Substitutions in a minibinder against a Rhodothermus flavin reductase domain protein

The target is the flavin reductase domain FMN-binding protein from Rhodothermus.

Target sequence: MSHVTAPALGEALRQVMRRVPSPVTVVTAAARGEMRGITIGSFTSVSLNPPLISFNVAQQARMHPLLLEARHFAVHILGTEQVALGRRFAEPGLSGAEQFEGLAYRLHPEGTPVLEGVLAVLHCRPYRTLEAGDHTIFVGEVIEIETLTDGPPLLYYNRAYRAVGEELASGKLLNSAAPNSAKS

Starting binder sequence: LDLSKISDADLEFVEVLLNFFREIAEVLAANGSLSEAEKERIASQFADAGEFFTFEEVLESLERNYQRRSARNPDFKKLVEQAFAAAGVPLSFS

All structures here are modeled, and every effect on binding is a prediction drawn from them, not a measurement.

Our calculations indicate that E51L+F53Y, in a binder loop, disfavors complex formation relative to the starting design. L51 lacks the backbone hydrogen bond that E51 makes to target Y156, and Y53 loses touch with target R87. Binder D48 also gives up its backbone bond to target A90, suggesting a less settled loop.

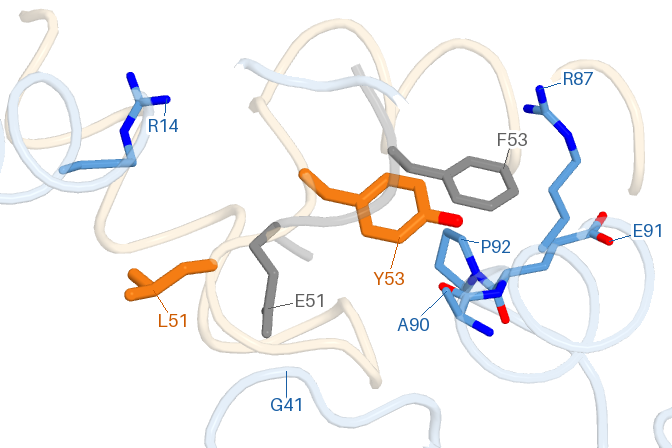
E51L+F53Y near target R14, R87, A90 and P92, with old side chains gray, new ones orange and target residues blue, as in all close-ups. In every panel, a dashed line is a polar contact in that particular model; only those that persist from model to model count as bonds in the text.

For E12M+R69M, the predicted effect on binding is unfavorable. In the first helix, M12 still lies against target R62 but cannot form the salt bridges of E12 to target R36 and R62. In the third, M69 forfeits a salt bridge to target E98 and a hydrogen bond to the target's G93 backbone.

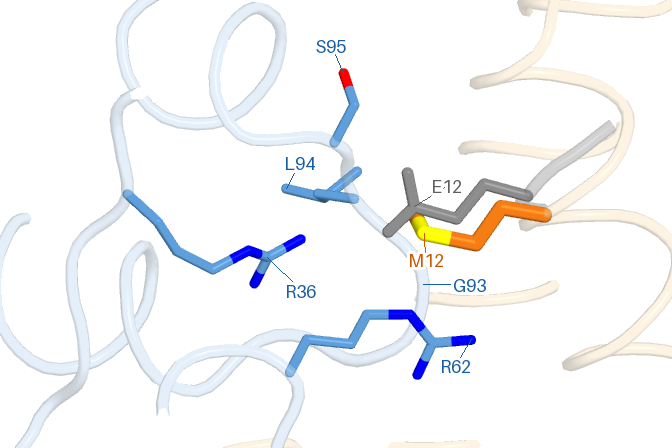
E12M beside target R36, R62, L94 and S95.

In terms of binding, F13I+V16Y presumably makes the binder inferior to the incumbent, still the starting design. Both original first-helix residues rest against target G93. I13 shifts to target L94, while Y16 only grazes the area. Glycine offers a flat patch of exposed backbone, which the new shapes may cover less well.

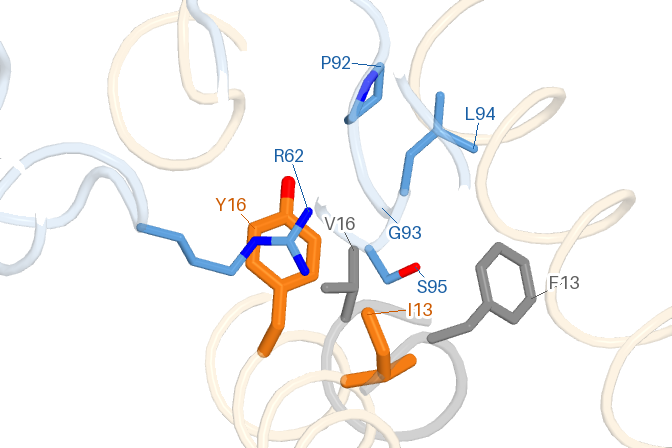
F13I+V16Y around target P92, G93 and L94.

Should E15K+E57D be made, recognition of the target is expected to deteriorate. Neither residue at binder position 15 holds a lasting contact in this comparison. In the third helix, D57 keeps the charge of E57 but loses its salt bridge to target R87, probably because aspartate is one carbon shorter.

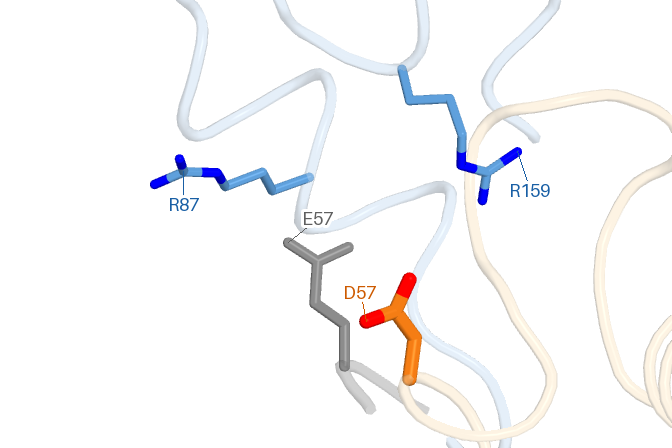
E57D with target R87 and R159.

The calculations indicate that E51G+F53Y favors complex formation, and this mutant becomes the incumbent. G51 preserves the backbone bond to target Y156. Y53 keeps the ring's contacts with target R87, A90, E91 and P92, and adds a hydrogen bond to the R87 backbone. The first mutant also carries Y53, so glycine is preferred to leucine at position 51, perhaps because it lets the loop bend more freely.

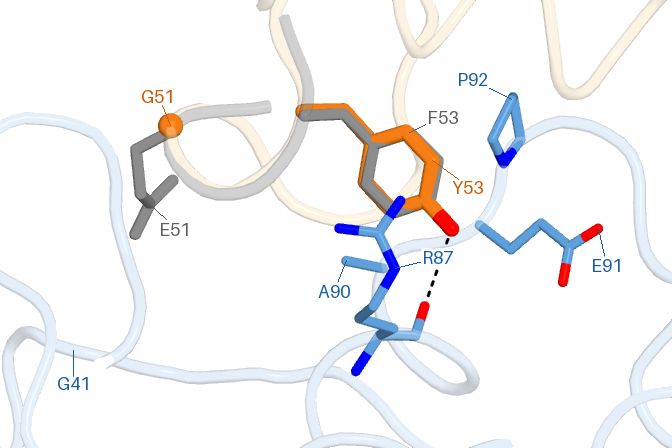
E51G+F53Y with target G41, R87, A90, E91 and P92.

The modeled effect of E12Q+V16L on binding is unfavorable. Glutamine is about the size of glutamate but neutral, and Q12 loses the salt bridges to target R36 and R62. L16 moves from target G93 to P92. Either change could be responsible.

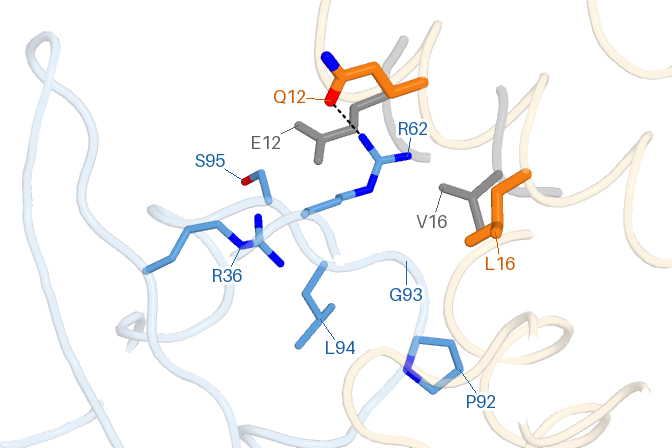
E12Q+V16L near target R36, R62, P92 and G93.

R41Q+S61N+N65Q presumably leaves binding on par with the incumbent, which is retained. Binder position 41, in the second helix, only brushes target R14 either way. In the third helix, N61 and Q65 both maintain hydrogen bonds to target E91, and Q65 adds one to the target's P92 backbone. These polar exchanges appear to be tolerated.

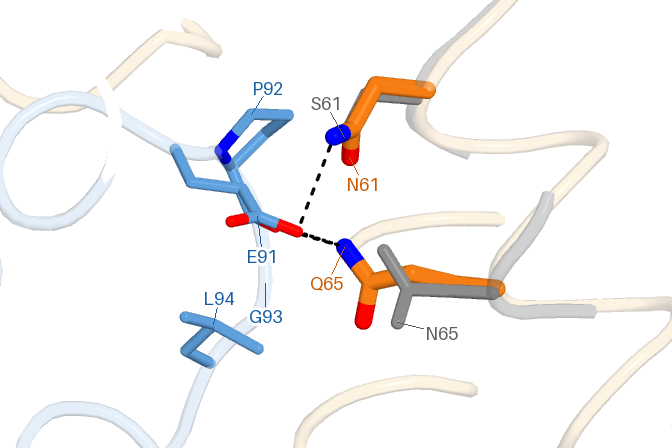
S61N and N65Q beside target E91 and P92.

Should D48A+N65Q be made, recognition is predicted to improve, and both substitutions are carried forward. In the loop, A48 surrenders a salt bridge to target R36 and a hydrogen bond to target Q99, yet keeps its backbone bond and packing with target A90. Q65 trades target E91 for the P92 backbone. The contacts do not readily explain the gain, though alanine may avoid the cost of stripping water from a charged group.

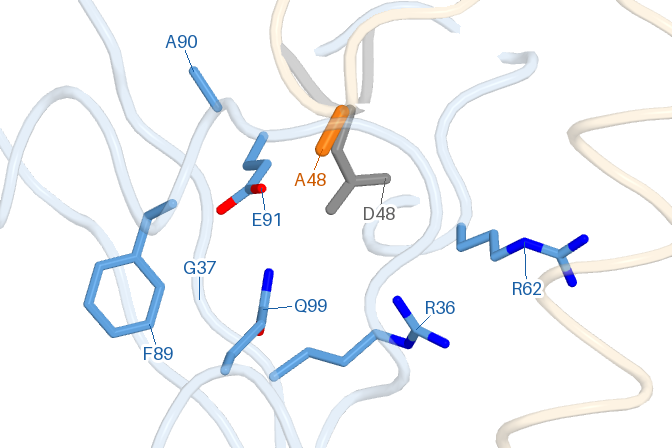
D48A with target R36, A90 and Q99.

Our calculations show S44D+F46A+A47S favoring complex formation, making this mutant the incumbent. In the second helix, D44 turns a hydrogen bond with target R14 into a salt bridge, and binder E40 now nestles against target R18. Positions 46 and 47 remain marginal to the interface. Acid meeting arginine is a plausible explanation, but no mutant isolates it.

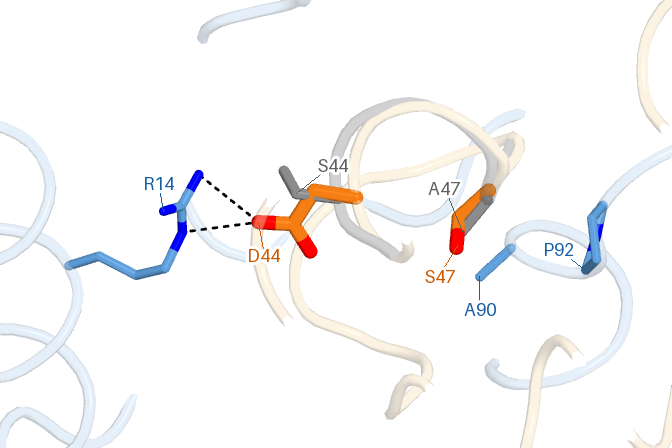
S44D and A47S with target R14, A90 and P92.

For A37K+T54W+S61Y, the predicted effect is strongly unfavorable. K37 reaches target E11 and Q15 from the second helix, and loop residue W54 gains a hydrogen bond to the target's R159 backbone. However, Y61 loses the serine's bond to target E91, and binder F52 withdraws from target V24 and I40. The larger side chains may make their contacts at the expense of the loop's fit.

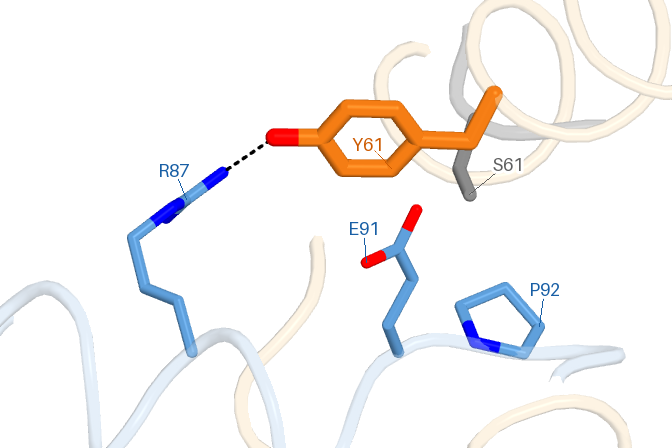
S61Y near target R87, E91 and P92.

In terms of binding, E12Y+S47W+Y53V presumably makes the binder far inferior to the incumbent. W47 gains contact with target A90 and P92, but V53 no longer spans target R87, E91 and P92, and Y12 forms no salt bridges. Binder A48 also loses its backbone bond to target A90. A new ring at position 47 does not appear to offset these losses.

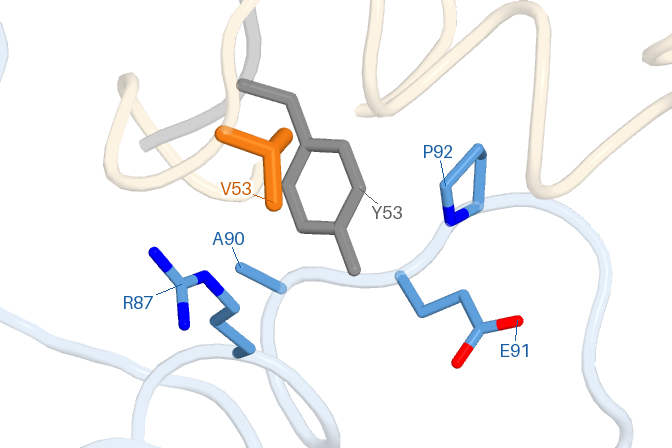
Y53V with target R87, A90, E91 and P92.

Should A48S+F52E be made, recognition is expected to deteriorate sharply. S48 retains the alanine's contacts, which points toward position 52. There, F52 sits among target V24, T39, I40, A90, Y156 and Y161, whereas E52 loses V24, I40 and Y161. This largely hydrophobic pocket is probably a poor home for a carboxylate.

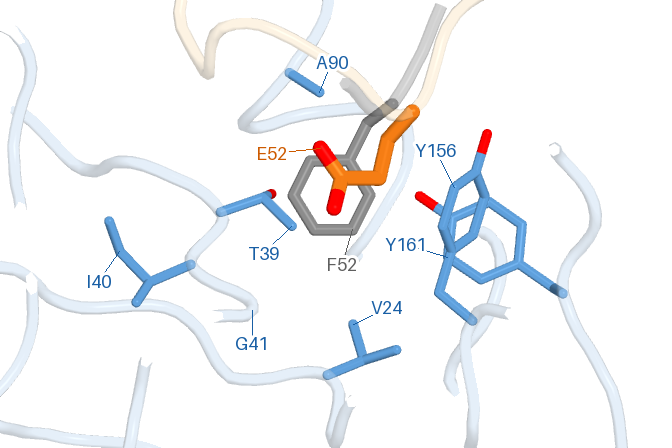
F52E among target V24, T39, I40, A90, Y156 and Y161.

The calculations indicate that E12Q+Y53D disfavors complex formation. Q12 again lacks the salt bridges. D53 makes only faint contact with the surface the tyrosine covers, and forms no salt bridge to nearby target R87. Position 53 seems to need a broad ring more than a complementary charge.

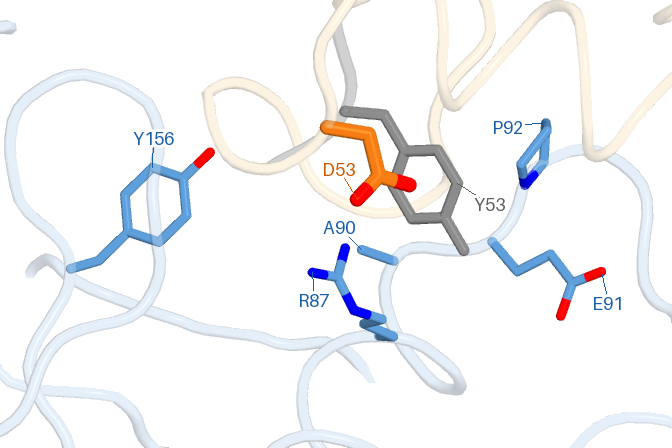
Y53D near target R87, A90, E91 and P92.

E12S+A49L is computed to be unfavorable for binding. S12 replaces the salt bridges with a backbone hydrogen bond to target R62. In the loop, A49 fits against target I38, T39 and A90, but L49 lies against target A58 and H135 instead, and binder A48 detaches from A90. Leucine may be too large for the original niche.

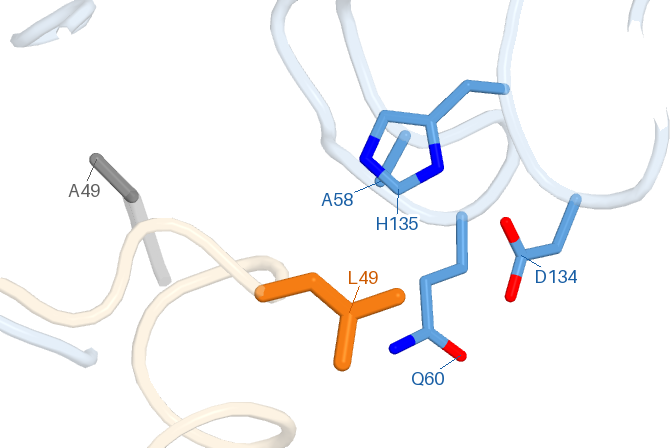
A49L with target A58, Q60, D134 and H135, the old binder overlaid on the new pose.

E12M+A49L+F52Y presumably makes the binder far inferior to the incumbent in binding. M12 forms no salt bridges, and L49 is displaced as before. Y52 gains a hydrogen bond to the target's G41 backbone but loses target V24 and I40. The hydroxyl may keep the ring from seating fully, although its share of the decline is uncertain.

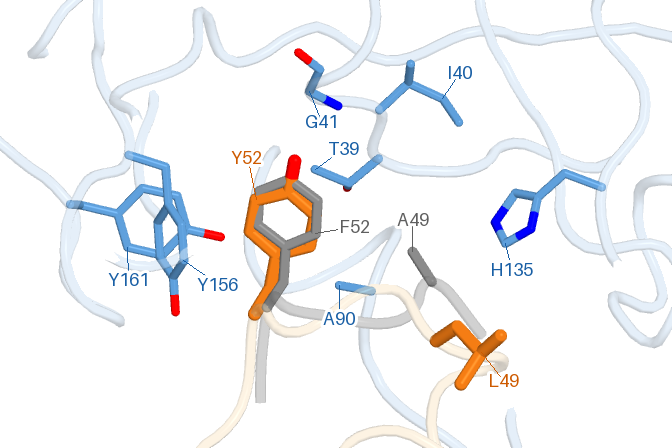
F52Y and A49L with target I40, G41, A90, H135 and Y156.

Should E12T+F52S be made, recognition is predicted to deteriorate greatly. T12 touches target R62 without pairing with its charge. S52 merely skims target R87 and Y156, probably leaving the phenylalanine's pocket unfilled.

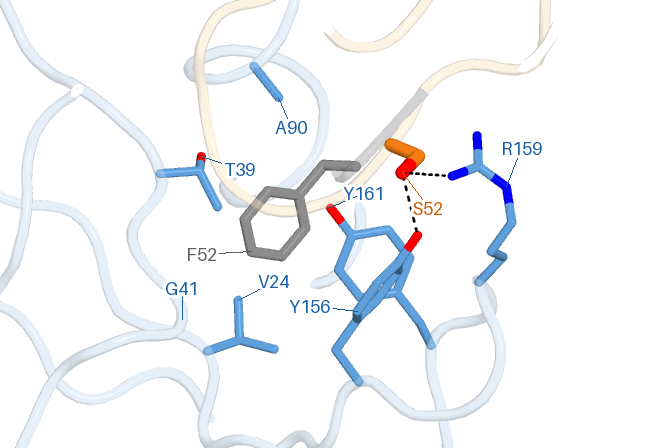
F52S with target V24, T39, A90, Y156 and Y161.

Our calculations indicate that E12I+F13Y+A37R is about neutral toward complex formation, so the incumbent stands. I12 lies against target R62 and S95 without salt bridges, Y13 loosens its contact with target G93, and R37 reaches target Q15. The contacts do not explain the tie, but it cautions against treating E12 as indispensable, since its other replacements all come with further substitutions.

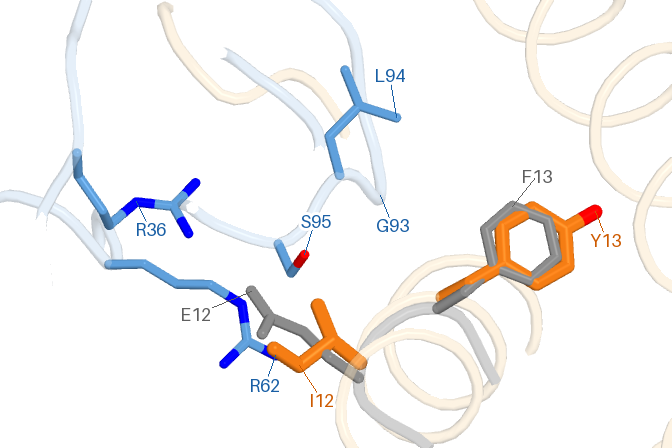
E12I and F13Y near target R36, R62, G93 and S95.

The best design overall carries S44D+F46A+A47S+D48A+E51G+F53Y+N65Q. It is predicted to bind far better than the starting design, and its interface is modeled with confidence.

Final binder sequence: LDLSKISDADLEFVEVLLNFFREIAEVLAANGSLSEAEKERIADQASAAGGFYTFEEVLESLERQYQRRSARNPDFKKLVEQAFAAAGVPLSFS

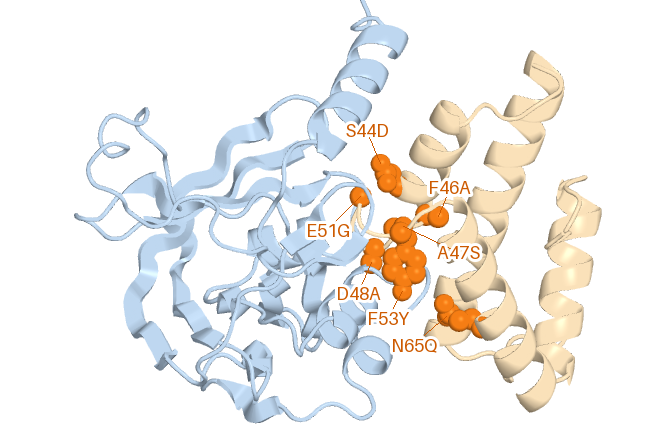
The final complex, with the target pale blue, the binder pale orange and side chains that differ from the start as orange spheres.

The predictions favor a binder anchored by its loop. Position 52 suits phenylalanine, filling the pocket around target V24, I40, Y156 and Y161. Position 53 suits an aromatic ring across target R87 to P92, with tyrosine adding a hydrogen bond. Small residues around them, A48, A49 and G51, keep the loop close to target A90, T39 and Y156.

Beyond the loop, the predictions favor acids facing the target's arginines: binder E40 at R18 and R159, D44 at R14, E57 at R87 and, less certainly, E12 at R36 and R62. Binder F13 and V16 cover target G93, while modest polar side chains at positions 61 and 65 bond to target E91 and the P92 backbone. The modeled outcomes argue against replacing F52, removing the ring at 53, putting leucine at 49 or 51, shortening E57, or adding bulk that gains peripheral contacts while unseating the loop.